Side-chain swaps in a minibinder against Cas2

The binder covers a sheet of strands and its neighboring loops on the CRISPR-associated endoribonuclease Cas2 from Pseudomonadota. This surface combines a patch of nonpolar and aromatic side chains with charged ones, notably arginines and glutamates. The binder, 82 residues long, meets it with two helices and the loop between them.

Target sequence: MMILVSYDVSTSSPGGEKRLRKVAKACRDLGQRVQFSVFEIEVEPAQWAALRQRLCDLIDQDVDSLRFYHLGARWEARVEHVGAKPSLDLKGPLIF

Starting binder sequence: SEKEEAEEYVEGFIEISEDVLNSPDIKEFDARLALVRSAARWYKRMLDEKFGEKLAKEKKKKVDKEFEKFKKLAEAQEEAAQ

Predicted complex (target, then binder):
Amino acid sequence: MMILVSYDVSTSSPGGEKRLRKVAKACRDLGQRVQFSVFEIEVEPAQWAALRQRLCDLIDQDVDSLRFYHLGARWEARVEHVGAKPSLDLKGPLIF
Amino acid sequence: SEKEEAEEYVEGFIEISEDVLNSPDIKEFDARLALVRSAARWYKRMLDEKFGEKLAKEKKKKVDKEFEKFKKLAEAQEEAAQ
Repeated sequence: MMILVSYDVSTSSPGGEKRLRKVAKACRDLGQRVQFSVFEIEVEPAQWAALRQRLCDLIDQDVDSLRFYHLGARWEARVEHVGAKPSLDLKGPLIF
Repeated sequence: SEKEEAEEYVEGFIEISEDVLNSPDIKEFDARLALVRSAARWYKRMLDEKFGEKLAKEKKKKVDKEFEKFKKLAEAQEEAAQ
């Protein structure tokens, strides 16, 4: 299975640089960096479940965020977001 | 049908490109571009692996057109943010 991971770790918050290093290492151990904070993760489902849990445990969900893009022909929940969302951006339902 | 299955891959790519384009969380243009470029490469690889040459070529052209559309829109957003 293939997942694209994008993360935003607040390095200005306490412990942020250490969290950033750990998040990047977790992604690097199982995937390939394609941009400073973007990784391609091509793994088996059990490996993804473990990585996802590790990433969620590593971040500070109050100030950090993760976004996962599940590549494939069909997905019920293709895009996942974990952690902080921008509070100054537009709020409201997406119209489809 | 085989054509419908191939189109599902194109639709999957479009869904990702539209989400990235509309996500304020992904602020940097280089990150947005890298995400959608990686997705385009992966979807084109799957089309080659799973379908016949003619159908794969047709659908890869659609992926390429959608990627160029994404780039134009993302560039316009970046310019507006300057």

All structures and binding effects described here are predicted by computation, and none is measured in a laboratory. Each trial makes its swaps in the running best, which at first is the starting design. Swapped residues always belong to the binder, and the partners they touch belong to the target.

Trial 1 combines E8L, E15D and Y43A. In helix 1, E8 grazes target A73 and E15 forms a salt bridge with R78. In helix 2, Y43 lies against L71 and G72 and hydrogen-bonds to R78 and the G72 backbone. The variant is a far poorer predicted binder. L8 and D15 only brush R78, and A43 has no stable partner. Losing both the ring and the salt bridge probably contributes.

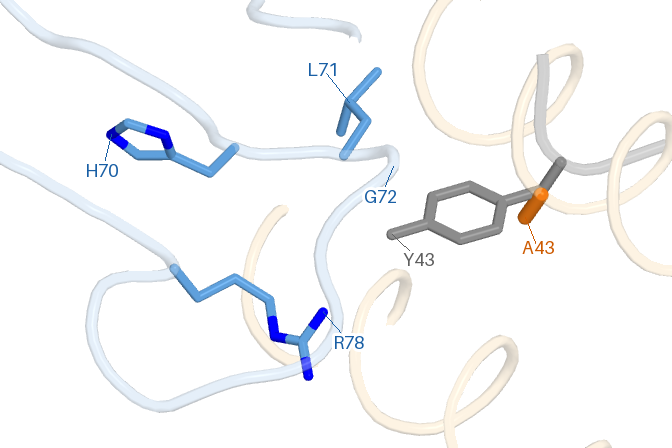
Y43A near target L71, G72 and R78, with the old side chain gray, the new one orange and target residues blue. Throughout, dashed lines are the polar contacts of just the one model drawn; a bond that most other predictions lack is treated as absent in the text.

Trial 2 makes D25G and L35Y. Loop residue D25 pairs with target R67, hydrogen-bonds to H81 and touches P86, while L35 of helix 2 nestles among L4, S6, V38 and Y69. Predicted binding is much weaker, and no reliable bound arrangement emerges. Tyrosine may be too bulky for the leucine's space, and glycine may loosen the loop.

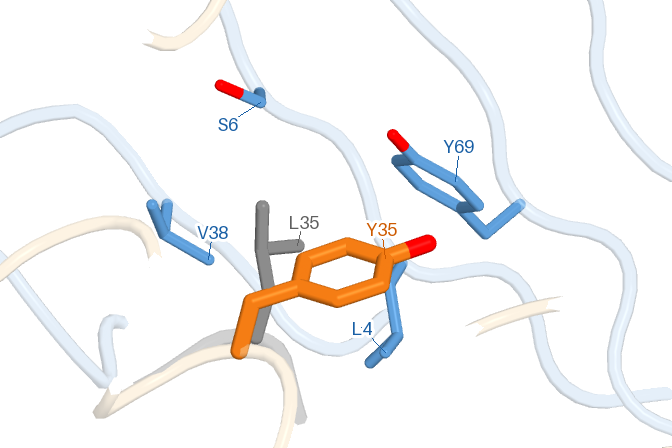
L35Y overlaid on the earlier pose, among target L4, S6, V38 and Y69.

Trial 3 brings D19Q, R41L and R45I. D19 in helix 1 forms a salt bridge with target R67, hydrogen-bonds to Y69 and touches V79. R41 and R45 in helix 2 pair with E40 and E42. These swaps are expected to reduce affinity greatly. The binder's placement becomes uncertain, plausibly because neutral side chains cannot maintain the charge pairs on either helix.

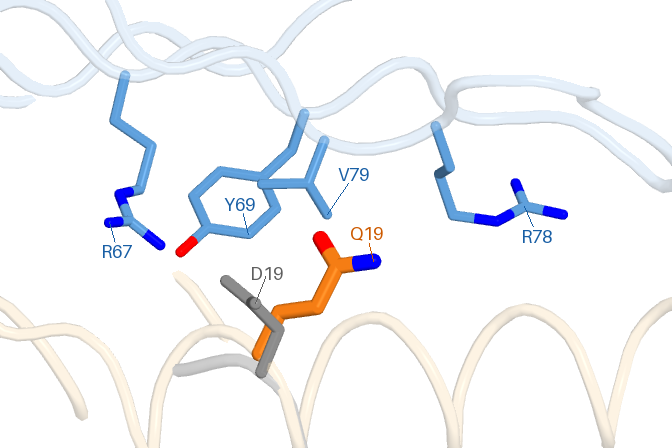
D19Q overlaid on the earlier pose, near target R67, Y69 and V79.

Trial 4 tests D25F, A31W and W42Q. D25 contacts target R67, H81 and P86. In helix 2, A31 skims Q35 and V38, and W42 covers M2, L71 and G72. The result is a much poorer predicted binder, with no dependable pose. Added bulk at 25 and 31 or the missing aromatic surface at 42 could each be responsible.

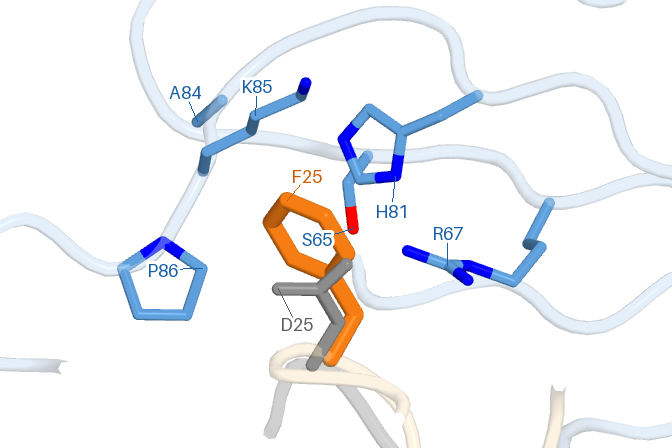
D25F overlaid on the earlier pose, near target R67, H81 and P86.

Trial 5 pairs S38W with R45Y, both in helix 2. S38 sits against target L4 and hydrogen-bonds to E40, and R45 pairs with E42. The variant is predicted to bind far more weakly. W38 reaches L4, V34, E40 and L71 but lacks the hydrogen bond, and Y45 finds no lasting contact. The binder shifts, bringing its D25 close to the like-charged target D8. The large ring may be pushing it into a less favorable position.

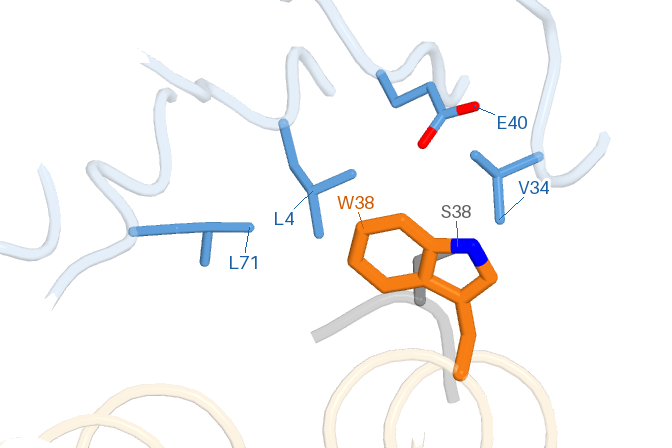
S38W beside target L4, V34, E40 and L71.

Trial 6 makes D25N and W42F, changing the aspartate that pairs with target R67 and the tryptophan over M2, L71 and G72. Affinity is expected to fall sharply, and the binder cannot be placed with confidence. Both swaps are chemically conservative, but removing a charge while shrinking a ring may be more than this interface tolerates.

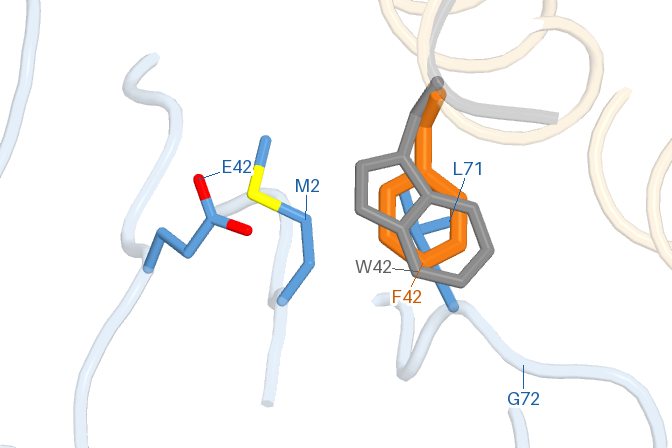
W42F overlaid on the earlier pose, near target M2, L71 and G72.

Trial 7 tests D30N and S38Y in helix 2. D30 rests on target Q35, and S38 on L4 and E40. This is a poorer predicted binder. Y38 keeps the hydrogen bond to E40 and reaches V34, while N30 only grazes Q35. Binder A34 loses target V34 and binder L35 loses S6, suggesting that the ring gains contact at its neighbors' expense.

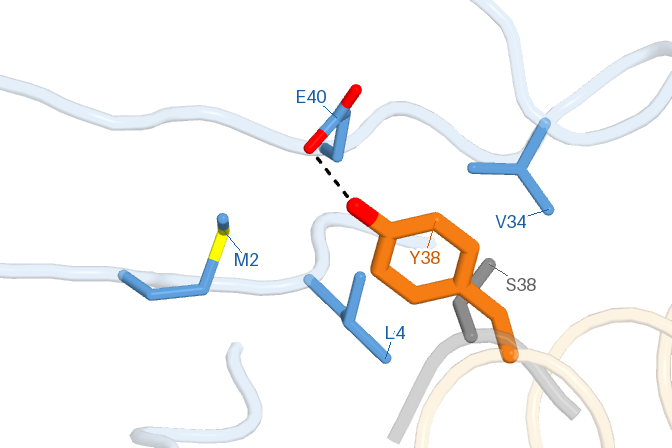
S38Y beside target M2, L4, V34 and E40.

Trial 8 combines D19L and A34K. D19 bonds with target R67 and Y69, and A34 in helix 2 touches V34 and Q35. The pair is expected to reduce affinity. L19 still lies on Y69 and V79, and K34 hydrogen-bonds to Q32, but the binder shifts and its I16 and V20 leave Y69. The new contacts apparently fail to offset these losses and the aspartate's missing polar bonds.

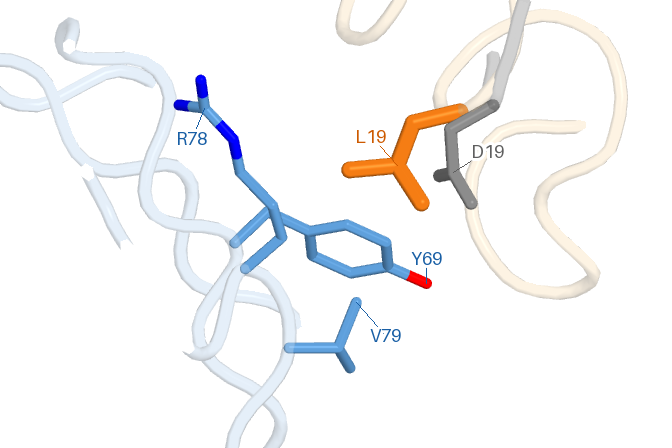
D19L near target Y69, R78 and V79, with the old binder overlaid on the new pose.

Trial 9 makes E8L and E15D, where E8 skims target A73 and E15 pairs with R78. The variant is predicted to bind more weakly. L8 settles on A73 and D15 keeps the salt bridge, so the contacts explain little, although binder I26 leaves R67. Trial 1 has these same swaps plus Y43A and fares worse, which implies that Y43 matters.

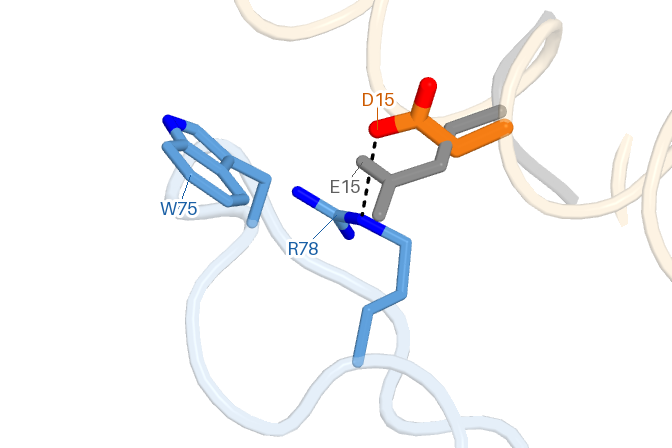
E15D beside target W75 and R78.

Trial 10 tests V20A and D25P. V20 in helix 1 rests on target Y69, and D25 contacts R67, H81 and P86. The variant is a far better predicted binder and becomes the running best. A20 hardly reaches Y69, and P25 has no stable partner. Elsewhere, binder E8 gains a backbone-to-backbone hydrogen bond with R74 and touches W75, and binder Y9 reaches G72, while E15 and I16 release target R78. The gain may come from helix 1 fitting the target loop better, though neither swap can be credited alone.

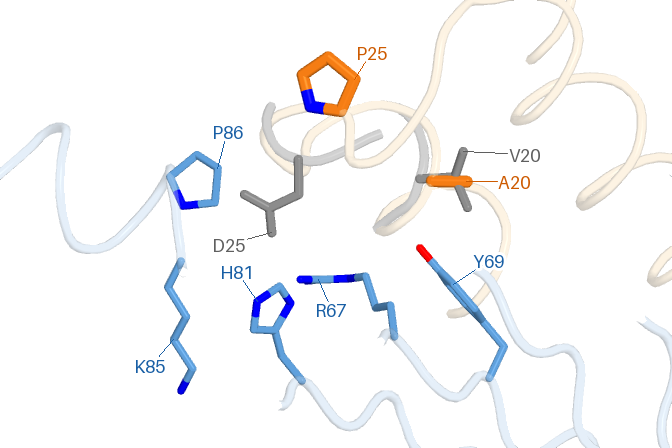
D25P and V20A near target R67, Y69, H81 and P86.

Trial 11 brings E5N, I16T and Y43L. In helix 1, E5 grazes target W75 and I16 lies on Y69 and L71. Y43 covers L71 and bonds to the G72 backbone. Predicted binding is much weaker, with no trustworthy pose. Threonine offers less nonpolar surface than isoleucine, and leucine lacks tyrosine's hydroxyl, so the hold around L71 probably suffers.

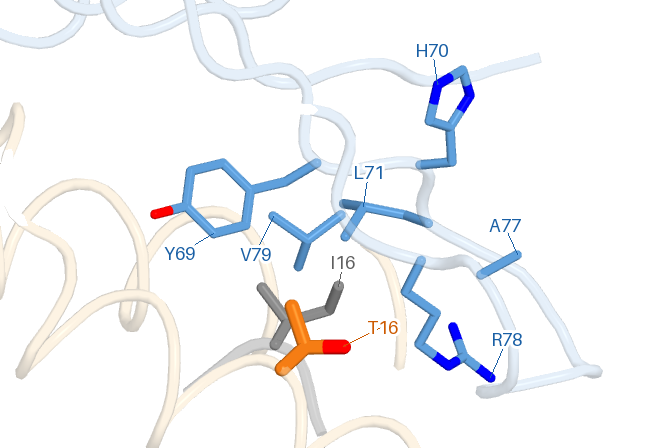
I16T near target Y69, L71 and R78.

Trial 12 combines E15F, S23A and P25D. E15 now only brushes target R74 and A77, loop residue S23 hydrogen-bonds to R67, and P25 lacks a partner. The variant is predicted to bind more tightly, and all three swaps carry forward into the running best. F15 spreads over A77, R78 and V79, A23 rests on R67, and D25 restores its salt bridge. Binder A20 and I26 also settle against Y69. Added nonpolar contact and the recovered charge pair are both plausible causes, and proline at 25 is evidently not essential.

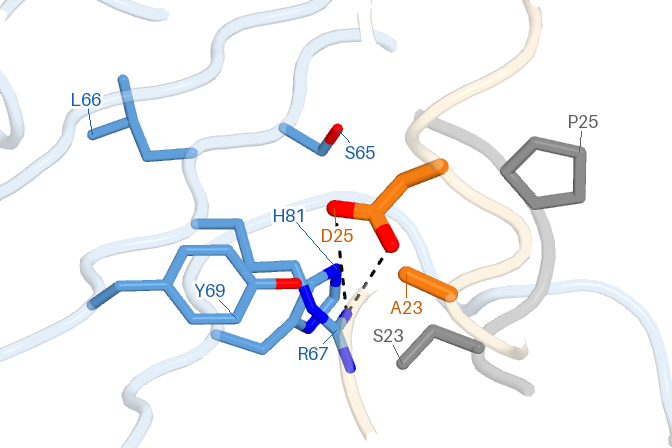
P25D and S23A near target S65, R67, Y69 and H81.

Trial 13 makes G12A, D30I and L35P. G12 in helix 1 skims the target loop around A73, D30 grazes Q35, and L35 sits among L4, V38 and Y69. The swaps are expected to reduce affinity severely, and the pose is unresolved. Proline is a likely culprit because it disrupts helical hydrogen bonding, but its effect is not isolated.

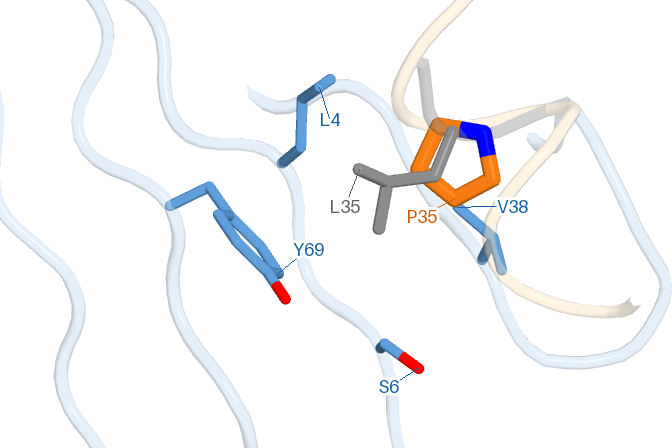
L35P overlaid on the earlier pose, among target L4, S6, V38 and Y69.

Trial 14 tests D25S and W42Y. D25 pairs with target R67, and W42 covers M2, L71 and G72. Predicted affinity is essentially unchanged, so the running best stays. S25 makes only glancing contacts, while Y42 retains M2 and L71. Unlike the similar pair in trial 6, this one is tolerated, perhaps because the replacements differ or because the rest of the interface has changed.

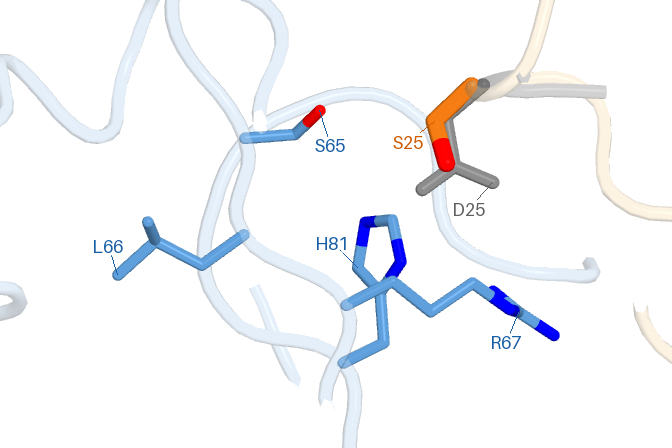
D25S near target S65, R67 and H81.

Trial 15 pairs Y9L with S38Y. Y9 in helix 1 lies on target G72 and A73, and S38 contacts L4 and E40. The outcome is a poorer predicted binder. L9 loses hold of the loop. Y38 keeps its hydrogen bond and adds M2 and V34, but binder R41 loses its salt bridge to E40. Again, a large residue at 38 seems to cost its neighbors their contacts.

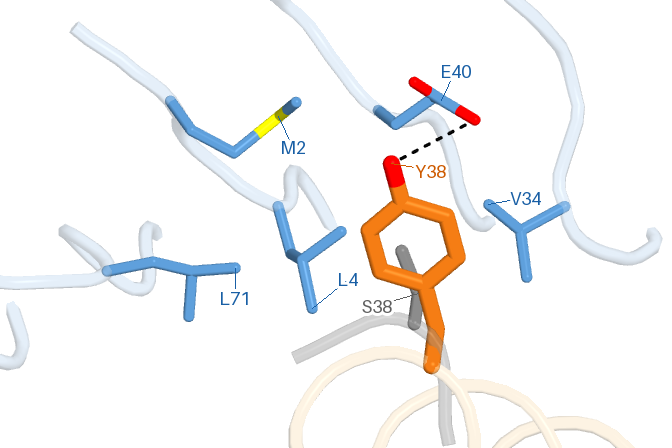
S38Y among target M2, L4, V34, E40 and L71.

Trial 16 brings E11A, L35K and R41Q. E11 in helix 1 touches target R74, L35 meets L4, V38 and Y69, and R41 pairs with E40. The variant is predicted to bind far more weakly and has no well-defined placement. Putting lysine's charge on a nonpolar patch is probably costly, and glutamine cannot supply the salt bridge.

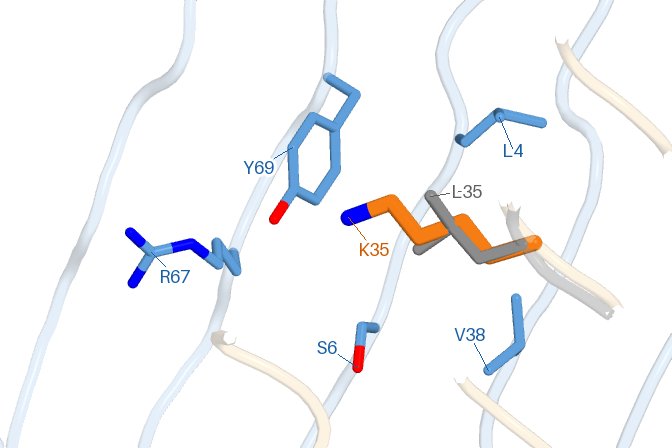
L35K overlaid on the earlier pose, among target L4, V38 and Y69.

Trial 17 makes D25L, R41M and R45I, at residues that form salt bridges with target R67, E40 and E42, respectively. This is a much poorer predicted binder, with an uncertain pose. Since trial 14 tolerates a neutral residue at 25, the lost arginines are the stronger suspects, though leucine in the loop may also hurt.

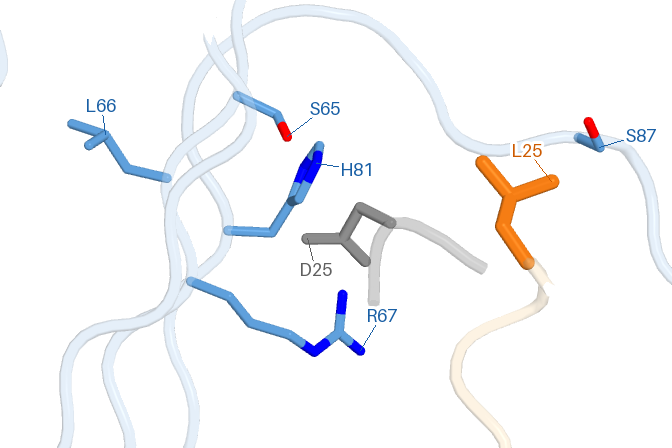
D25L overlaid on the earlier pose, near target S65, R67 and H81.

The best design overall is that of trial 12, which differs from the start by E15F, V20A and S23A. It is a far better predicted binder than the starting design, and its interface is modelled with confidence.

Final binder sequence: SEKEEAEEYVEGFIFISEDALNAPDIKEFDARLALVRSAARWYKRMLDEKFGEKLAKEKKKKVDKEFEKFKKLAEAQEEAAQ

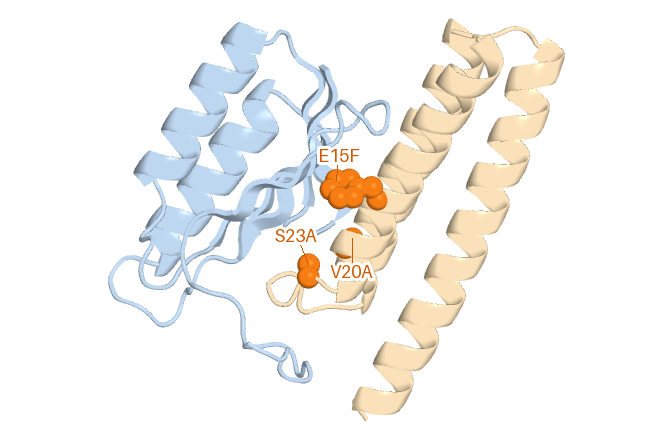
The final complex, with the target pale blue, the binder pale orange and the side chains that differ from the start as orange spheres.

On this target, the predictions favor a nonpolar core in which binder I16 and L35 cover target L4, V38, Y69 and L71. They favor aromatic residues beside the target loop: tyrosines at binder positions 9 and 43, and tryptophan, or possibly tyrosine, at 42. The best design also has phenylalanine at 15, alanines at 20 and 23, and a backbone hydrogen bond from its E8 to target R74. Around the core, the predictions favor complementary charges, with binder D19 facing R67 and binder R41 and R45 facing E40 and E42. Position 25 is more permissive, depending on its context.

Because the swaps come in groups, lessons about single positions remain inferences. With that caution, the predictions favor keeping a small hydrogen-bonding side chain at binder position 38, and avoiding large rings there, tyrosine, lysine or proline at 35, non-aromatic residues at 43, and neutral replacements at 19, 41 and 45.